Fitting a helical minibinder to the loops of a pentapeptide repeat protein

A site made of loops poses a mixed chemical problem. Exposed backbone and polar side chains give up water when covered, while the hydrophobic groups between them need close packing. The target here was such a site on a pentapeptide repeat-containing protein from the Streptomyces griseus group, and the binder was an 85-residue minibinder. Nothing was measured in the laboratory: all structures and effects on binding were computed.

Target sequence: MTKASLQEVDASEAGFRGTRIMGASLFGVDLRGADLTDGVLFQNTFKVIVDDRTVVRGLTGTVFGPITVFSGTSSRDLADAELGEWVAERGGRVQVIPRAR

Starting binder: SIEYLREQRSKSFNALLALLQAGVKDVEILKRESAEKSQILLENGASKSQIRGFLNTIKDLFEYQGVSEKDAEEIFNFLKKKFSQ

The predicted pose of the binder on its target:
Amino acid sequence: MTKASLQEVDASEAGFRGTRIMGASLFGVDLRGADLTDGVLFQNTFKVIVDDRTVVRGLTGTVFGPITVFSGTSSRDLADAELGEWVAERGGRVQVIPRAR
Amino acid sequence: SIEYLREQRSKSFNALLALLQAGVKDVEILKRESAEKSQILLENGASKSQIRGFLNTIKDLFEYQGVSEKDAEEIFNFLKKKFSQ
Repeated sequence: MTKASLQEVDASEAGFRGTRIMGASLFGVDLRGADLTDGVLFQNTFKVIVDDRTVVRGLTGTVFGPITVFSGTSSRDLADAELGEWVAERGGRVQVIPRAR
Repeated sequence: SIEYLREQRSKSFNALLALLQAGVKDVEILKRESAEKSQILLENGASKSQIRGFLNTIKDLFEYQGVSEKDAEEIFNFLKKKFSQ
């Protein structure tokens, strides 16, 4: 729906159900607790912060990472196949652009 | 229309990605190609916000595809100046 850049915005616990994010960079966006149900990402920088409260059910599109996944105060970065698997395990289906060597 | 703009943005993104995957990392080539693609979006009705979003995204893409942070920042600053943020 909107092609705005959300770079480095705190969007924790925000609702984005069915939102189409067309081409924006989401670099550093905090999506912990956010609801992305049925969202569509379109060739976005998806270098976001997430946790187990982040809802990605029905999320689709093409993205590249890495994402930072928090578990309590610990975090780890997931890229490429691991990013795709993290989303798939949670009911989404994104296509991840691979990193160049 | 919004659908046509989306299509043109997708083509532009993929063209830049293809250059990077072919190993093109020359700053002047990337500046020229990125400016050309950004201009296409502008001519197809992209707003200032949409252009800025595209510039931020391709900067991130360049770094992700192996362009140095310094070079990606140089290209980004060139494009920001050219397209007036």

The binder's first helix lay across the target's Met22, Gly23, Phe42, Gln43 and Ile97. Its third helix ran from the target's Gly23 and Ser25, over Thr45 and Phe64, to the stretch from Ile97 to Ala100. Each step edited the best design so far and was compared with it.

The first step was R9Y+N56R. The binder's Arg9 had hydrogen-bonded to the target's Gly23 backbone and to Gln43, while Asn56 only grazed Ser5, Gln7 and Ser25. Computed binding went up, and both edits were carried forward. Tyr9 packed on the target's Met22 and Gly23 and kept a bond to the Gln43 backbone, and Arg56 rested on Ser25. The binder's Leu5 also reached Met22, though Asn14 lost its bond to Gln43. An aromatic ring may suit this partly hydrophobic patch, but the two edits were not separated.

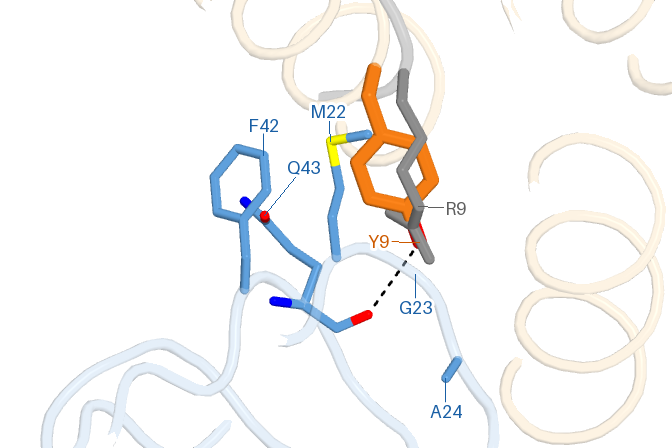
R9Y near the target's Met22, Gly23 and Gln43, with the old side chain gray, the new one orange and target residues blue. In every panel, a dashed line is a polar contact in that particular model; some don't hold up in repeat predictions, and the text doesn't count them.

Next came T57S, at a threonine that hydrogen-bonded to the target's Gly23 backbone. The result was a large predicted loss. Serine made only glancing contacts, and the binder's Tyr9 lost its bond to the Gln43 backbone. Since serine retains a hydroxyl, the missing methyl group probably mattered, as filling for the space between the loops.

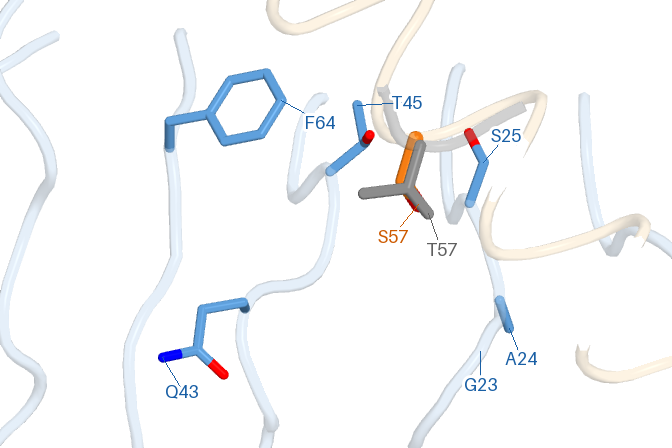
T57S among the target's Gly23, Ser25, Thr45 and Phe64.

F13A+Q65A changed a residue on each helix. Phe13 had packed on the target's Gln43, Phe64 and Ile97, and Gln65 had bonded to the Pro98 backbone and touched Ala100. Computed binding fell sharply, and the variant could not be placed reliably on the target. Losing a large, central ring is a plausible cause, though either edit could have contributed.

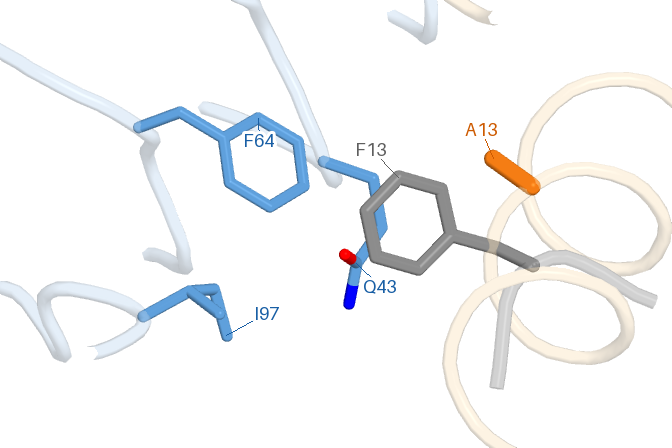
F13A beside the target's Gln43, Phe64 and Ile97.

In F54T+D60N, the outgoing Phe54 had scarcely met the target's Gly23, whereas Asp60 bonded to Ser25 and Thr45 and packed on Thr45 and Phe64. The pair was computed to be strongly unfavorable. Yet Asn60 kept those contacts, and Thr54 added a backbone bond to Gly23, so the contacts offered no explanation. The lost charge might have mattered, or Phe54 might have supported the binder's own fold.

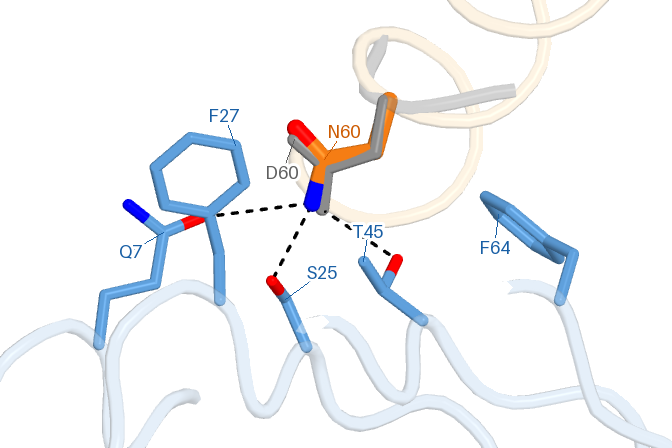
D60N near the target's Ser25, Thr45 and Phe64.

F13H+Y64W exchanged two aromatics: Phe13, in its three-way contact, and Tyr64, which lay on the target's Phe64, Gly65, Pro98 and Arg99 and bonded to Asp80. This variant underperformed in silico. His13 held only Gln43. Trp64 added Pro66 and several bonds to the target's backbone but lost Asp80, and the binder's Thr57 let go of Gly23. The new contacts apparently did not repay the lost ones.

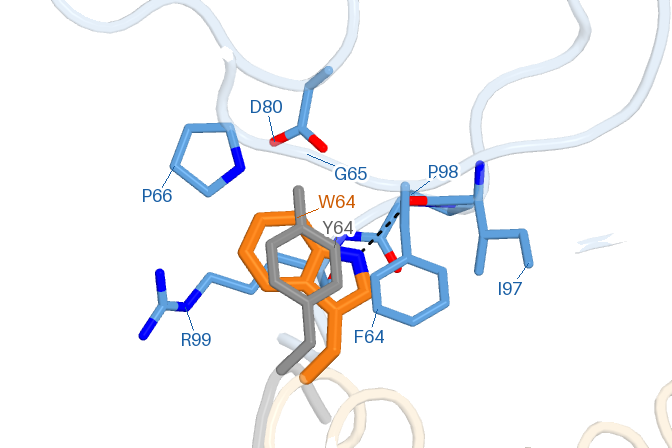
Y64W among the target's Phe64, Pro66, Asp80 and Pro98.

R56T replaced the arginine resting on the target's Ser25. Computed binding was essentially unchanged, and the arginine stayed. Threonine made the same contact, suggesting that neither length nor charge was needed there.

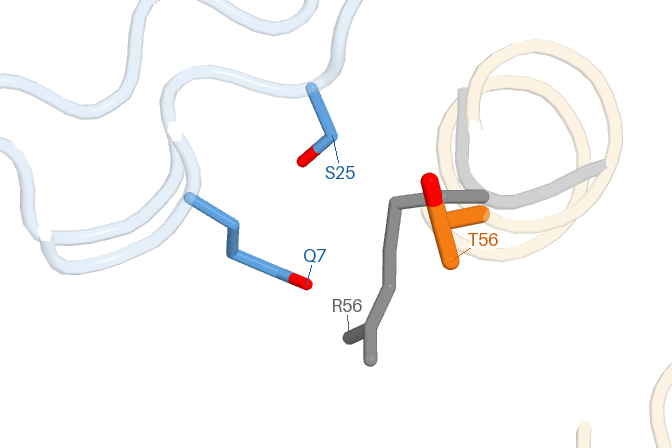
R56T beside the target's Gln7 and Ser25.

T57S+Q65L altered two residues that bonded to the target's backbone, Thr57 at Gly23 and Gln65 at Pro98. A large predicted loss followed. Ser57 again sat loosely, and Tyr9 again lost its bond to Gln43. Leu65 packed on the target's Arg99 and Ala100 without a hydrogen bond, while Tyr64 gained contact with Ile97. T57S alone had been very costly, so little could be inferred about the leucine.

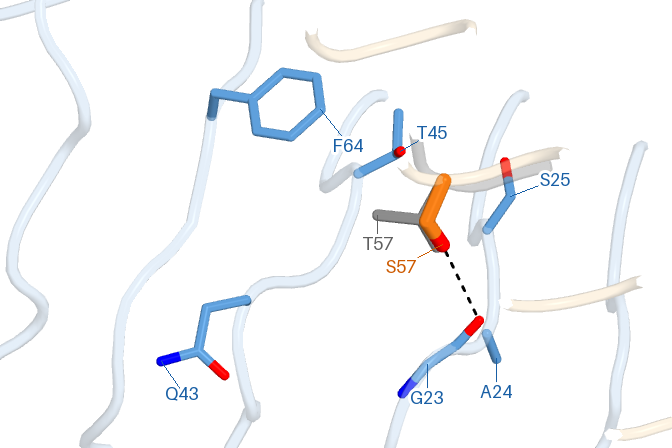
T57S near the target's Gly23, Ala24 and Ser25.

With R56K, the residue against the target's Ser25 was varied again. The edit was computed to be about neutral and was not kept. Lysine also packed on Ser25. Such tolerance hinted that Tyr9 had supplied the first step's gain, without proving it.

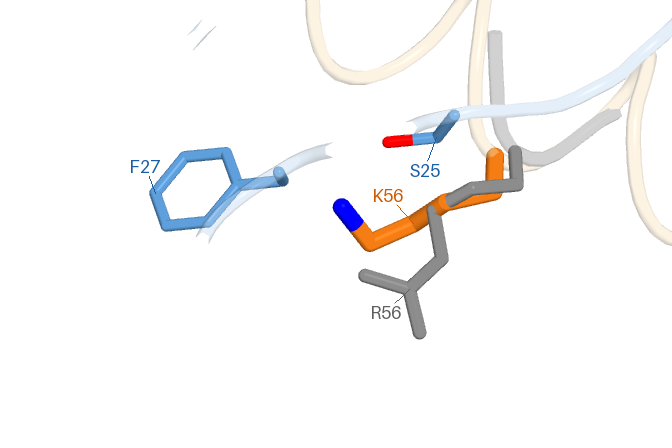
R56K beside the target's Ser25 and Phe27.

Y64E put a carboxylate in place of the ring that covered the target's Phe64, Gly65, Pro98 and Arg99 and bonded to Asp80. Computed binding went far down, with no dependable placement of the binder. Glutamate probably failed to replace the broad packing surface, and its charge may have been repelled by Asp80.

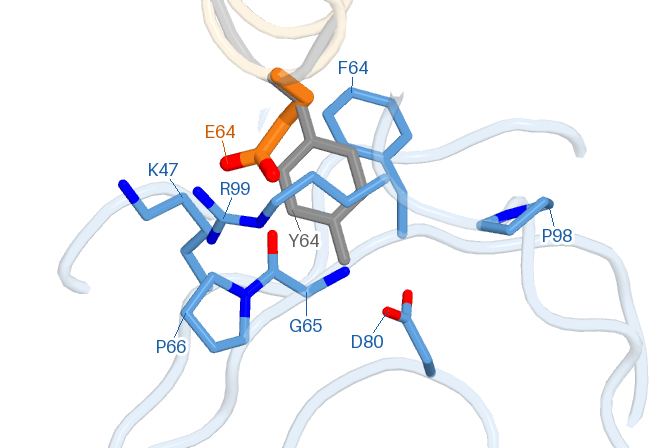
Y64E, laid onto the earlier design's pose, near the target's Phe64, Asp80 and Arg99.

L17I+G53A involved a leucine packed on the target's Ile97 and a glycine just brushing Gly23 and Ser25. The variant underperformed by a wide margin in silico. Ile17 still met Ile97, and Ala53 hardly touched Gly23. The binder's Tyr64 lost its packing on Pro98, although new bonds formed to the target's backbone nearby. A shift in how the helices sat is possible, but the contacts did not account for so large a drop.

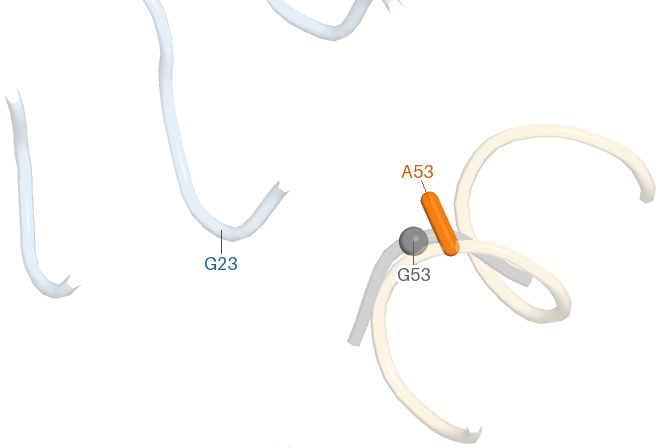
G53A next to the target's Gly23.

G53N then changed that glycine alone, where it skirted the target's Gly23 and Ser25. This was computed to be unfavorable, even though Asn53 packed on the target's Ala24. Together with the previous step, it suggested that the helix passes too close to this loop to take a side chain comfortably.

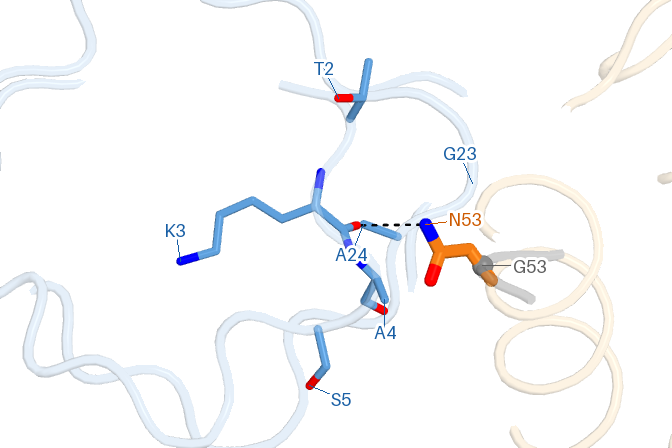
G53N near the target's Gly23 and Ala24.

S10G removed a hydroxyl that bonded to the target's Gln43. There was no appreciable predicted change, and serine was retained. Glycine had almost no contact with Gln43, so that bond seemed to be worth little, perhaps because water could replace it.

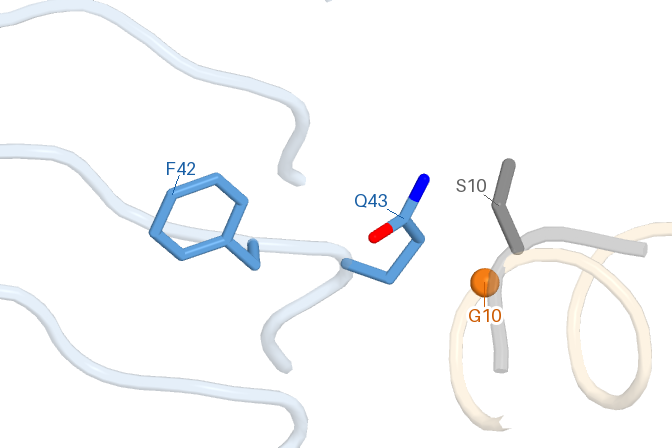
S10G beside the target's Phe42 and Gln43.

S10E+T57S combined edits at the serine bonded to the target's Gln43 and the threonine bonded to Gly23. Computed binding dropped steeply. Glu10 only skimmed Phe42 and Gln43, and Ser57 once more lacked firm contacts. The serine at 57 could have accounted for the loss, leaving the glutamate's effect unresolved.

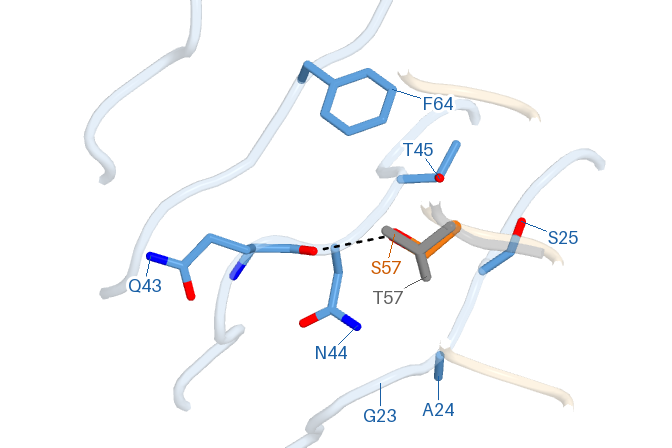
T57S among the target's Gly23, Gln43, Asn44 and Thr45.

T57I exchanged the threonine, with its bond to the target's Gly23 backbone, for a hydrocarbon side chain. It brought a large predicted gain and became the best design so far. Ile57 packed on the target's Gly23, Ser25 and Asn44. The binder's Tyr9 gained a bond to the Phe42 backbone, while Asp60 lost its bond to Ser25. The order of serine, threonine and isoleucine suggested that filling this space counted for more than a hydroxyl, despite the polar surroundings.

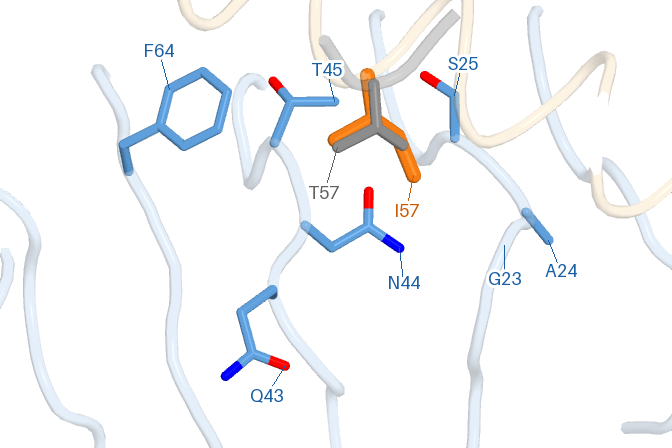
T57I among the target's Gly23, Ser25 and Asn44.

S49D+Q65R introduced opposite charges. Ser49 had been at the fringe, near the target's Ala4 and Gly23, and Gln65 still held Pro98 and Ala100. The outcome was a predicted loss. Asp49 stayed peripheral, while Arg65 kept glutamine's contacts and added a bond to the Arg99 backbone. The contacts did not explain the decline, although placing a positive charge near the target's Arg99 might have cost something.

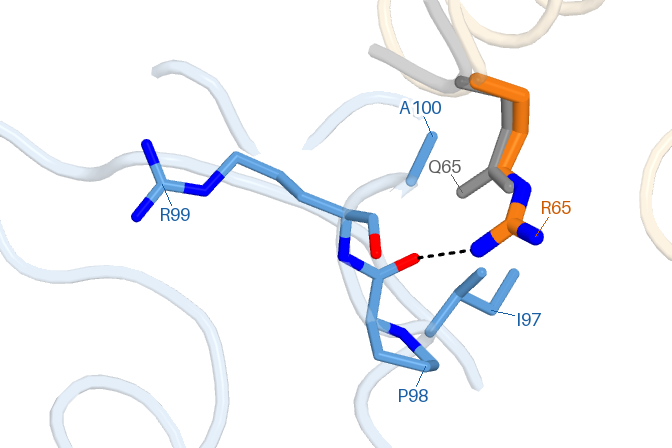
Q65R beside the target's Pro98, Arg99 and Ala100.

L5F+R6K changed two neighbors on the target's Met22, of which Arg6 also packed on Phe42 and lay near the like-charged Arg20. The pair underperformed in silico. Phe5 remained on Met22, but Lys6 lost that contact and was still close to Arg20. Lysine may have surrendered packing without easing the repulsion, though the phenylalanine could share responsibility.

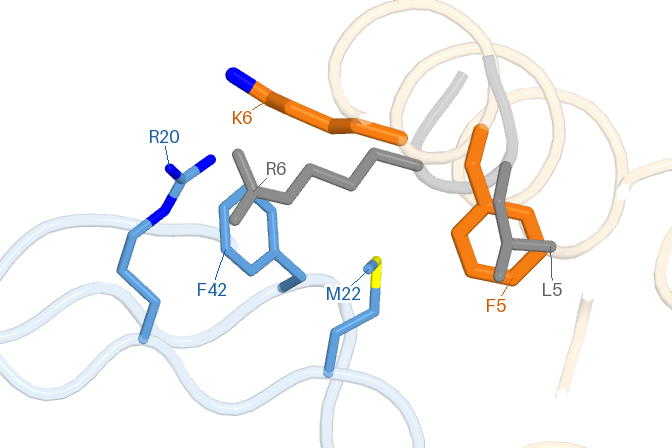
L5F and R6K near the target's Arg20, Met22 and Phe42.

The best design overall was R9Y+N56R+T57I, which far outperformed the starting binder in silico. Its interface was predicted with confidence, and in that model its Arg56 hydrogen-bonded to the target's Gln7.

Final binder: SIEYLREQYSKSFNALLALLQAGVKDVEILKRESAEKSQILLENGASKSQIRGFLRIIKDLFEYQGVSEKDAEEIFNFLKKKFSQ

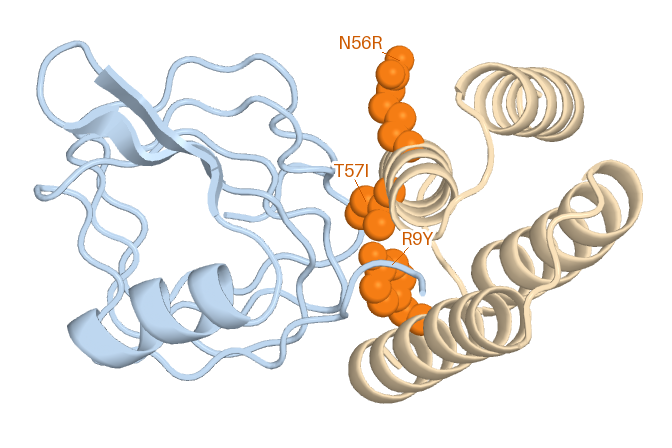
The final complex, with the target pale blue, the binder pale orange and side chains that differ from the start as orange spheres.

The predictions favored a binder that packs closely against these loops. The clearest preferences were for a branched hydrophobic side chain at binder position 57, against the target's Gly23, Ser25 and Asn44, and for tyrosine at 64, covering the target's Phe64 and Pro98 while bonding to Asp80. Paired edits gave less direct support for tyrosine at 9, over Met22 and bonded to the Phe42 and Gln43 backbone, and phenylalanine at 13, on the target's Phe64 and Ile97. The binder's Gly53 appeared best left small, and its Leu5, Arg6, Leu17, Phe54, Asp60 and Gln65 were reasonable to keep, though none was tested alone. Position 56 tolerated threonine or lysine, and position 10 tolerated glycine. The predictions argued against serine at 57, glutamate at 64, asparagine at 53, and giving up packing for extra hydrogen bonds.